The target is a HepT-like domain-containing protein from Desulfuromonadia. Its binding site is mostly helical, with a nonpolar patch bordered by charged and polar side chains.

Target sequence, possibly one domain of the full protein: MTAKNIDPTERILSELVELSVLVARVEQGWTKASKSQDDFFLDSVALNLHGFYSGFERIFERISSLIDENIPEGANWHQELLNKMTLEIPGKRPAVISEDLKKNFEMYRGFRHVVRNVYTYHMKPEKIEPLVKKLPSVFTTAEKEIQAFVDFMKNRADETG

Starting design, a 63-residue minibinder: SIEEVEAQIEEVIDEFFRIQEAISNDPSLTEDEKSAARDRLYNESDPKFDALVAQLKALKAAQ

Predicted complex (target, then binder):
């Protein structure tokens, strides 16, 4: 009884590819919303912004589970998980992301928090626009920093083989 | 009224993002202090949203 195991680094890299698709969809949706003044395109943007942070959170959960061997639990686990990604854990791993990237992710985590509590049509364009405008640069930074961390993971795994 | 509750939801959303940005940009706060402030913001926002969403649901059901 064998199941094909996917390399943890491949799962992280695959998620980054999907997140790049989400970034493109946000940009397309925002362009259409701006041109047409159509609220339905804003719903698409809000959904993909929610997915953007959720995707990075899944990456962080995977790292926390595989390397830290601990996943935050409790009422504030979302912030605790994000916070620990800026910390080196001696003997286990370097920081996963920079403090500057964490600051940007807090904006997207906050947006997701609100969207989870209310219908998306309550989200006005002025709350969405700053997130959309920063999104390409935030993703580019996140991609670079997480790729560097994937290189750490690969070197760690290569030491056993 | 439905319109009044919806306006209150929008005010809570506006306040949430205003406070979040103020926390993130406050150079006088350490990262630990910012984290504590964000926890308070999130924890206090949940019951505000829950109460307003419940009111909206009750008002719509009464129609």
């Amino acid at each position: 009884m064998t199941a094909k195991n996917i390399d943890p680094t491949e799962r992280i890299l695959s998620e980054l590819v999907e997140l790049s698709v989400l970034v493109a969809r946000v940009e397309q949706g925002w362009t259409k919303a701006s041109k047409s003044q159509d609220d339905f395109f804003l719903d698409s943007v809000a959904l993909n912004l929610h997915g953007f942070y959720s995707g990075f959170e899944r990456i962080f959960e995977r790292i926390s589970s595989l390397i830290d061997e601990n996943i935050p639990e409790g009422a504030n686990w979302h912030q605790e998980l994000l916070n620990k990604m800026t910390l080196e854990i001696p003997g286990k791993r370097p920081a996963v992301i920079s403090e500057d990237l964490k600051k940007n992710f807090e904006m997207y985590r906050g947006f997701r928090h609100v969207v989870r509590n209310v219908y998306t049509y309550h989200m006005k364009p002025e709350k969405i626009e700053p997130l959309v405008k920063k999104l390409p640069s935030v993703f580019t930074t996140a991609e670079k920093e997480i790729q560097a961390f994937v290189d750490f993971m690969k070197n760690r795994a290569d030491e056993t083989g | 009224s439905i319109e009044e509750v919806e306006a209150q939801i929008e005010e809570v959303i506006d306040e949430f993002f205003r406070i979040q940005e103020a926390i993130s940009n406050d150079p006088s706060l350490t990262e630990d202090e910012k984290s504590a402030a964000r926890d308070r913001l999130y924890n206090e926002s949940d019951p505000k949203f829950d109460a307003l969403v419940a009111q909206l649901k009750a008002l719509k059901a009464a129609q």

All structures and binding effects described here are computed, and none has been measured.

The starting design is the current lead until a variant surpasses it, and substitutions always refer to the binder. Its first helix sets Ile13, Phe16 and Phe17 around target Val114, while its second brings Tyr42, Ser45 and Asp46 to target His113.

The Glu6Val/Phe16Met variant is predicted to bind the target far worse than the current lead. In that lead, Glu6 rests against target His122, and Phe16 covers target Gly110, His113 and Val114. Flexible methionine may replace a flat ring poorly, but the variant cannot be placed reliably on the target, and either substitution could be responsible.

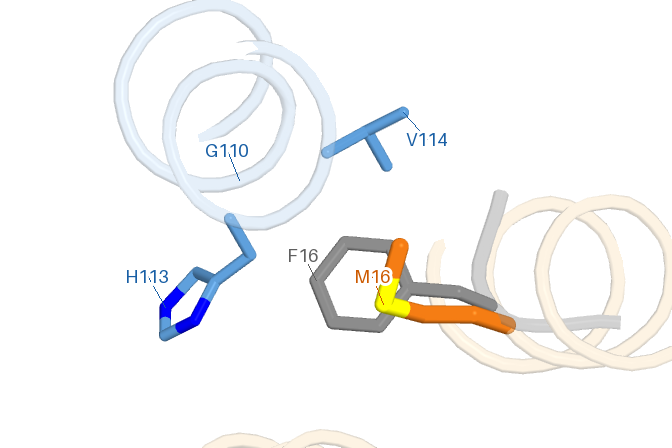
Phe16Met is shown with target Gly110, His113 and Val114, with the old side chain gray, the new one orange and target residues blue. Throughout, dashed lines are the polar contacts of just the one model drawn; only those that persist from model to model count as bonds in the text.

The predicted affinity conferred by Asp14Leu/Phe17Leu trails far behind that of the current lead. Both original residues meet target Lys127, Asp14 through a salt bridge, and Phe17 also lies against target Phe111, Val114 and Met123. No dependable bound structure emerges, though the leucines plausibly sacrifice both a charge pair and a broad aromatic surface.

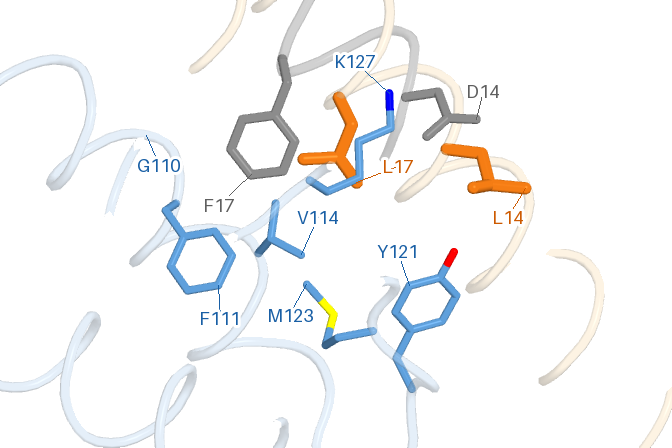
Asp14Leu/Phe17Leu is shown with target Phe111, Val114, Met123 and Lys127.

The Asp14Asn/Phe16His variant's computed affinity for the target decreases sharply. Asparagine cannot form the salt bridge to target Lys127, and histidine offers target Val114 a smaller, more polar ring. Roughly preserving shape seems insufficient, although the variant's own contacts are uncertain.

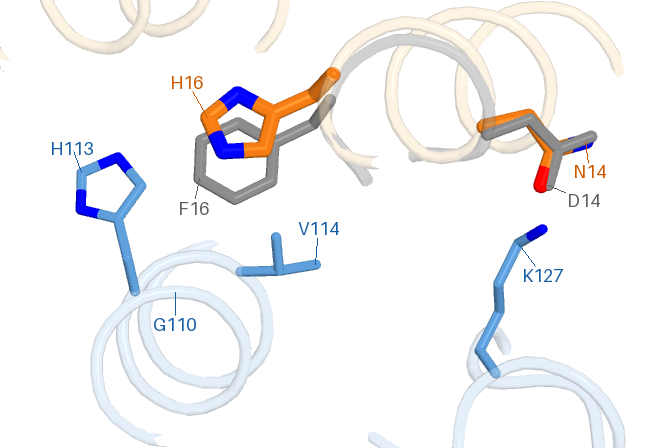
Asp14Asn/Phe16His is laid onto the current lead's pose beside target Gly110, His113, Val114 and Lys127.

The Gln20Phe/Ser35Gly design is expected to bind much worse than the current lead. On the first helix, position 20 trades a hydrogen bond to the backbone of target Glu106 for packing against target Met107 and Gly110. On the second, Ser35 hydrogen-bonds to target Gln79 and Asn83, whereas glycine only grazes Gln79 and may loosen the helix. Binder Asp39 and Tyr42 also lose hydrogen bonds, so the disturbance extends beyond the substituted positions.

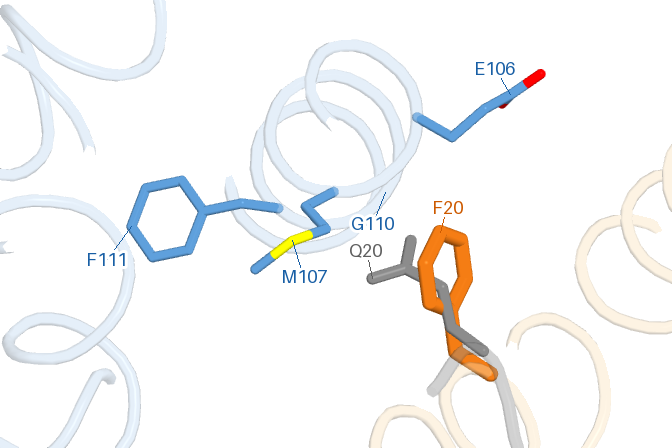
Gln20Phe appears with target Glu106, Met107, Gly110 and Phe111.

The modelled affinity conferred by Tyr42Asp/Val53His, both on the second helix, trails that of the current lead. Tyr42 lies against target Arg109 and His113 and hydrogen-bonds to the backbone of target Gly110. Aspartate still meets His113 and gains a salt bridge to Arg109, which may not repay the lost ring and hydrogen bond. Position 53 only brushes target Asn117 with either side chain.

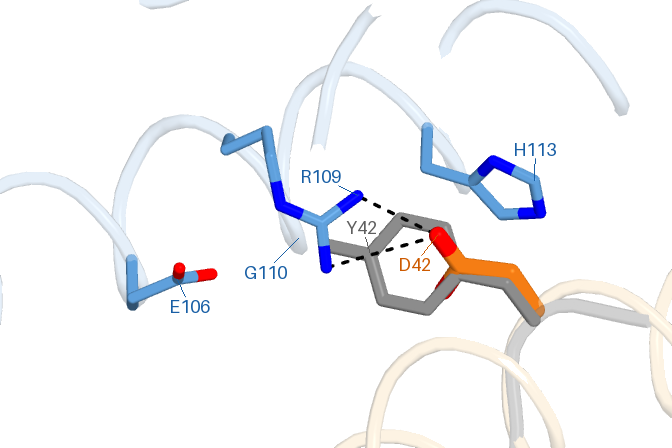
Tyr42Asp is drawn with target Glu106, Arg109, Gly110 and His113.

The Asp14Ser/Phe17Val variant's predicted affinity falls steeply. Its bound arrangement is unresolved, but serine removes the charge facing target Lys127, and valine is probably too short to span target Phe111, Val114 and Met123. As with the leucine pair, the two effects cannot be separated.

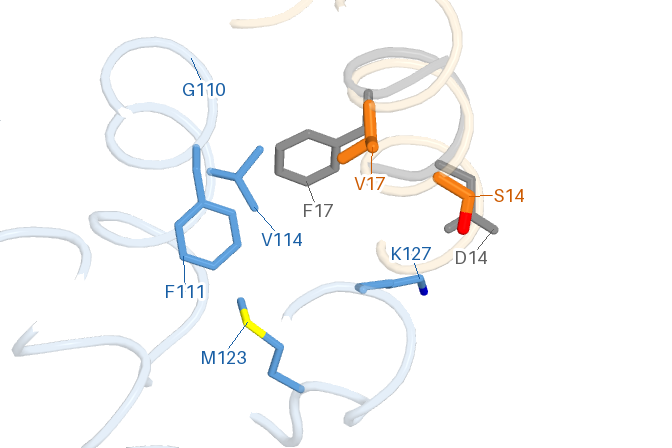
Asp14Ser/Phe17Val appears beside target Phe111, Val114, Met123 and Lys127.

The Phe16Leu/Phe49Met variant is predicted to bind worse than the current lead. Leu16 keeps only a glancing contact with target Gly110. On the second helix, Phe49 rests against target Val114, Asn117 and Val118, while methionine finds no stable partner. Binder Ile9, Glu10 and Ile13 pick up target Tyr121, apparently without making up for the lost aromatic packing.

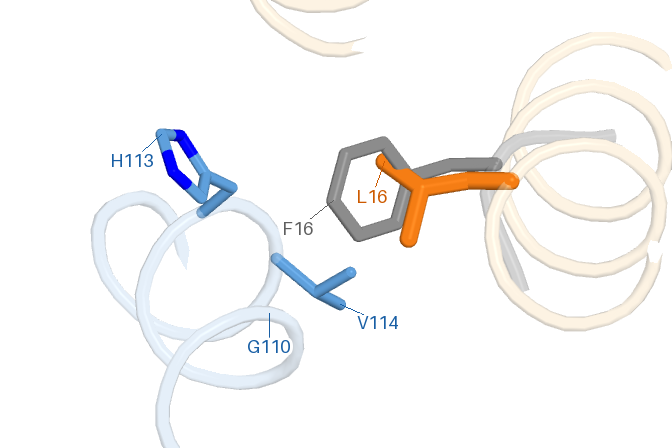
Phe16Leu is shown with target Gly110, His113 and Val114.

The computed affinity conferred by Glu31His/Ser45Asn falls short of the current lead's. On the second helix, His31 replaces a salt bridge to target Lys102 with a hydrogen bond and leans on target Asn83. Asn45 loses the serine's hydrogen bond to target His113. The binder also shifts, parting its Phe17 from target Met123, so the cost may be spread across the interface.

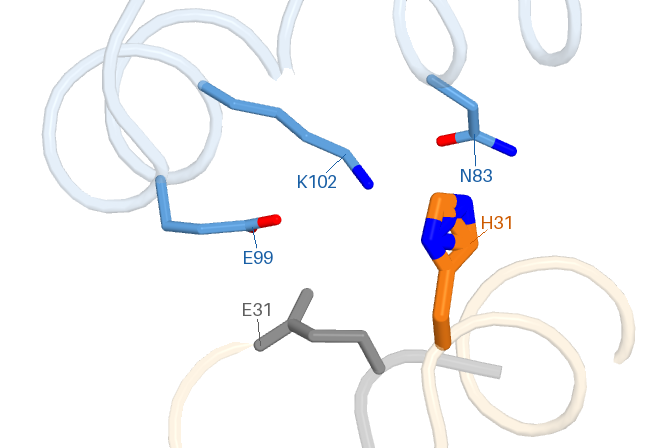
Glu31His is drawn with target Asn83, Glu99 and Lys102.

The Gln20Tyr/Arg38Tyr variant's expected affinity decreases greatly. Both original residues hold target Glu106, Gln20 by a hydrogen bond to its backbone and Arg38, from the second helix, by a salt bridge. Tyrosines remove the positive charge and may crowd this spot, but there is no trustworthy bound structure to confirm it.

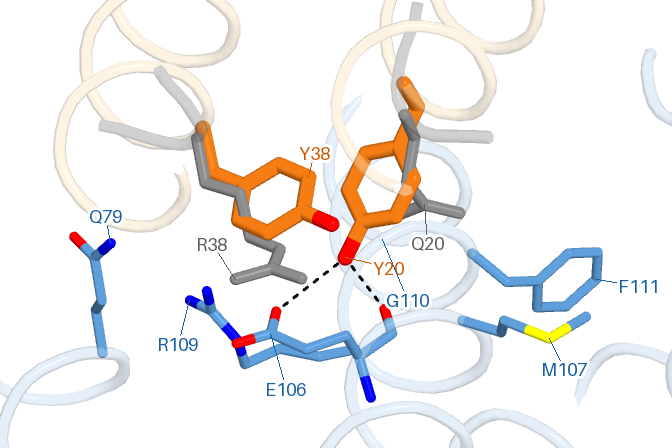
Gln20Tyr/Arg38Tyr appears with target Gln79, Glu106, Met107 and Arg109.

The Ser24Asn/Asp39Asn variant is predicted to bind the target better, and it becomes the current lead. On the first helix, Asn24 skims target Lys103, as serine does, and now Glu106 too. On the second, Asn39 keeps the aspartate's contact with target Asn76 and its hydrogen bond to target Gln79. Binder Arg38 gains a hydrogen bond to Gln79, while binder Gln20 loses its own to Glu106. These small changes do not clearly explain the gain, and both substitutions are carried forward.

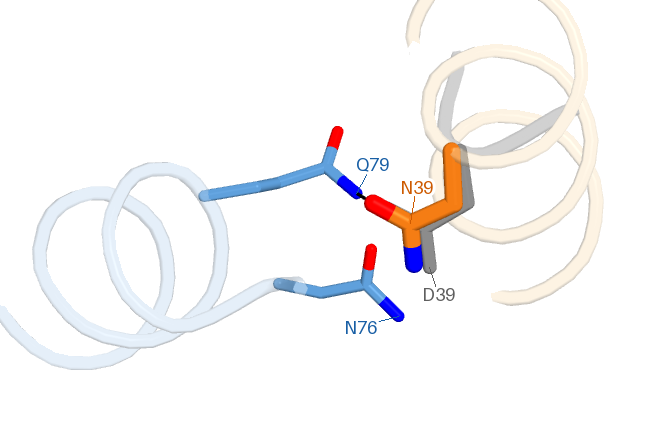
Asp39Asn is shown with target Asn76 and Gln79.

On this new background, the modelled affinity conferred by Gln20Phe/Ser35Gly trails that of the current lead. Phe20 settles against target Glu106, Met107 and Gly110, which glutamine now hardly reaches. Gly35 again gives up the hydrogen bonds to target Gln79 and Asn83, and binder Asn39 loses its bond to Gln79. Losses around Gln79 may outweigh the added packing.

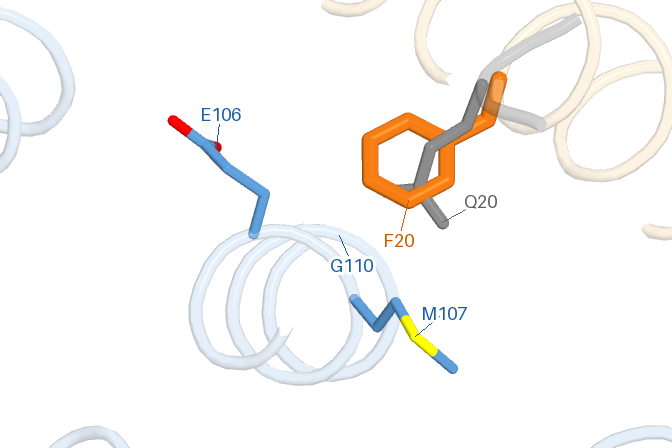
Gln20Phe is drawn with target Glu106, Met107 and Gly110.

The Phe16Tyr/Ser35Gln variant's predicted affinity drops far below the current lead's. Tyrosine adds a hydroxyl to the ring covering target Gly110, His113 and Val114, and glutamine lengthens the side chain that bonds to target Asn83. Either could overfill a close fit, although the variant's position on the target is too uncertain to tell.

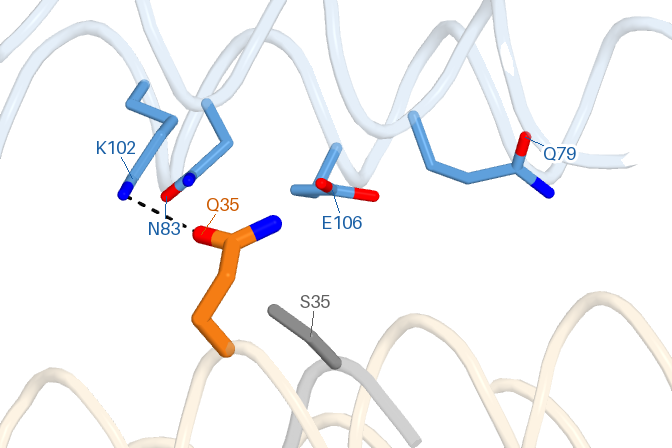
Ser35Gln appears with target Gln79, Asn83, Lys102 and Glu106.

The Glu10Gln/Asn43Gln design is expected to bind about as well as the current lead. On the first helix, Gln10 stays against target Lys124 but loses the salt bridge. On the second, Gln43 turns a faint contact with target Asn76 into a hydrogen bond. The changes may cancel or may both matter little, and neither is kept.

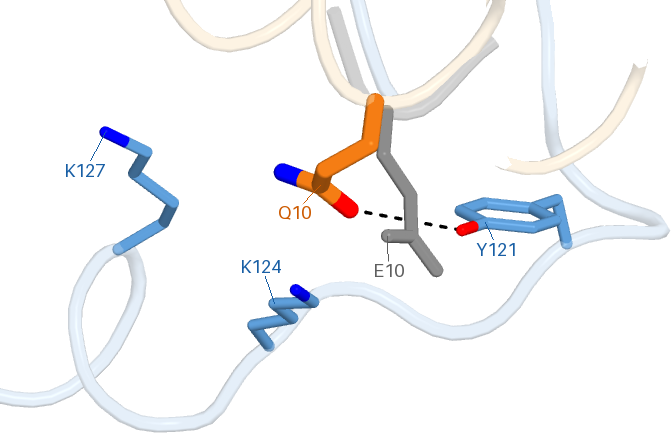
Glu10Gln is shown with target Tyr121, Lys124 and Lys127.

The computed affinity conferred by Glu10Phe/Asn25Leu roughly equals that of the current lead, which stays in place. Phe10 gives up the salt bridge but lies against target His122 and Lys124. Farther along the first helix, Leu25 loses the asparagine's hydrogen bond to target Lys103 and makes no lasting contact. Neither polar interaction appears essential.

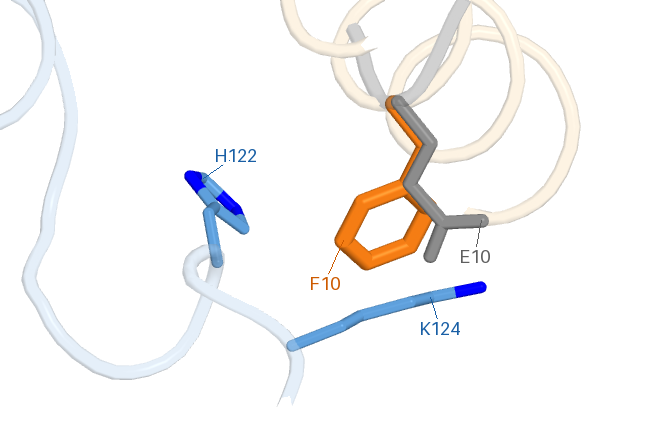
Glu10Phe is drawn with target His122 and Lys124.

The Glu31Gly/Leu56Lys variant's predicted affinity for the target decreases. Late in the second helix, Lys56 hydrogen-bonds to target Tyr121 and His122, where leucine only grazes His122. Gly31 loses the salt bridge to target Lys102 and may weaken the helix. Histidine at position 31 also loses that bridge in a design that falls behind, suggesting the charge is useful despite nearby target Glu99.

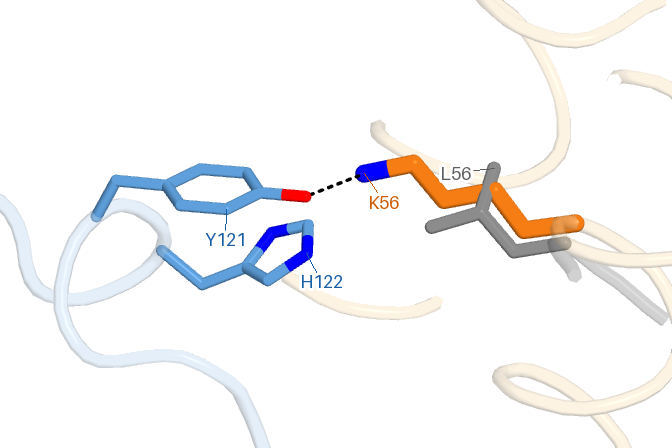
Leu56Lys appears with target Tyr121 and His122.

The Gln20Phe/Val53Met variant is predicted to bind better than the current lead and replaces it. Phe20 turns marginal contacts with target Glu106, Met107 and Gly110 into packing, and the longer Met53 rests on target Val118, which valine scarcely reaches. Both plausibly bury more nonpolar surface, so neither earns sole credit. Binder Ser35 keeps its hydrogen bond to target Asn83, and the contrast suggests that glycine is the liability in the earlier Phe20 designs.

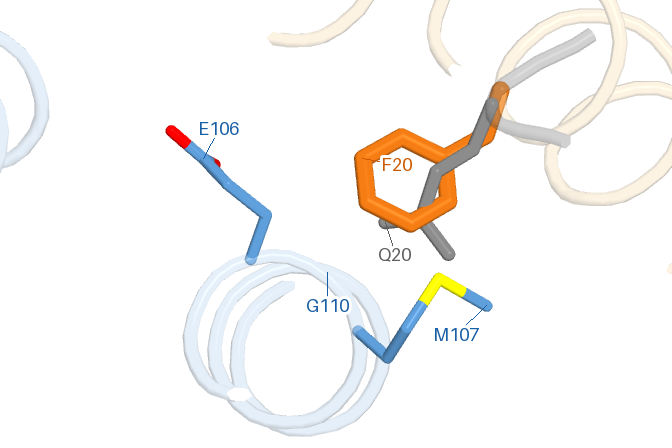
Gln20Phe is shown beside target Glu106, Met107 and Gly110.

The best design overall therefore carries Gln20Phe/Ser24Asn/Asp39Asn/Val53Met. It is predicted to bind far better than the starting design, with a confidently modelled interface.

Final sequence: SIEEVEAQIEEVIDEFFRIFEAINNDPSLTEDEKSAARNRLYNESDPKFDALMAQLKALKAAQ

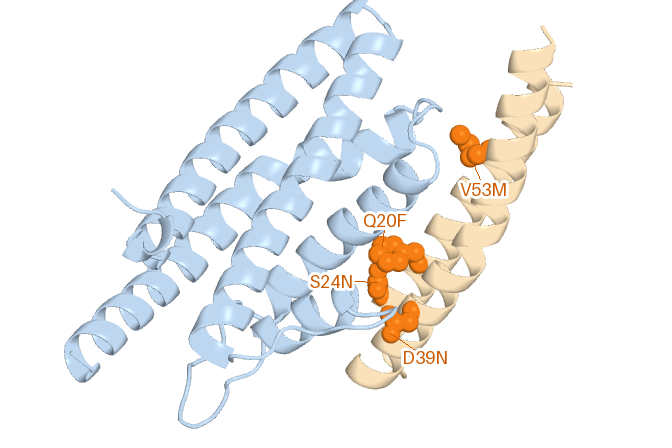
The whole final complex is shown with the target pale blue, the binder pale orange and side chains that differ from the start as orange spheres.

Against this target, the predictions favor a nonpolar, largely aromatic core. Binder Ile13, Phe16 and Phe17 surround target Val114, Tyr42 lies on target Arg109 and His113, and Phe49 meets target Asn117 and Val118. They also favor extending that core with the pair Phe20 and Met53, toward target Met107 and Val118 respectively.

Around the core, the favored binder matches charges, with Asp14 facing target Lys127, Glu31 facing target Lys102 and Arg38 facing target Glu106. Small polar side chains supply hydrogen bonds, from Ser35 to target Asn83 and from Ser45 and Asp46 to target His113. Asparagines at binder positions 24 and 39 are favored together, while positions 10, 25 and 43 seem tolerant.

Because the substitutions come in pairs, advice on any single position is an inference. Within that limit, the predictions favor avoiding replacement of the core rings, even with similar residues, removal of those matched charges, and glycine or a longer side chain at binder position 35.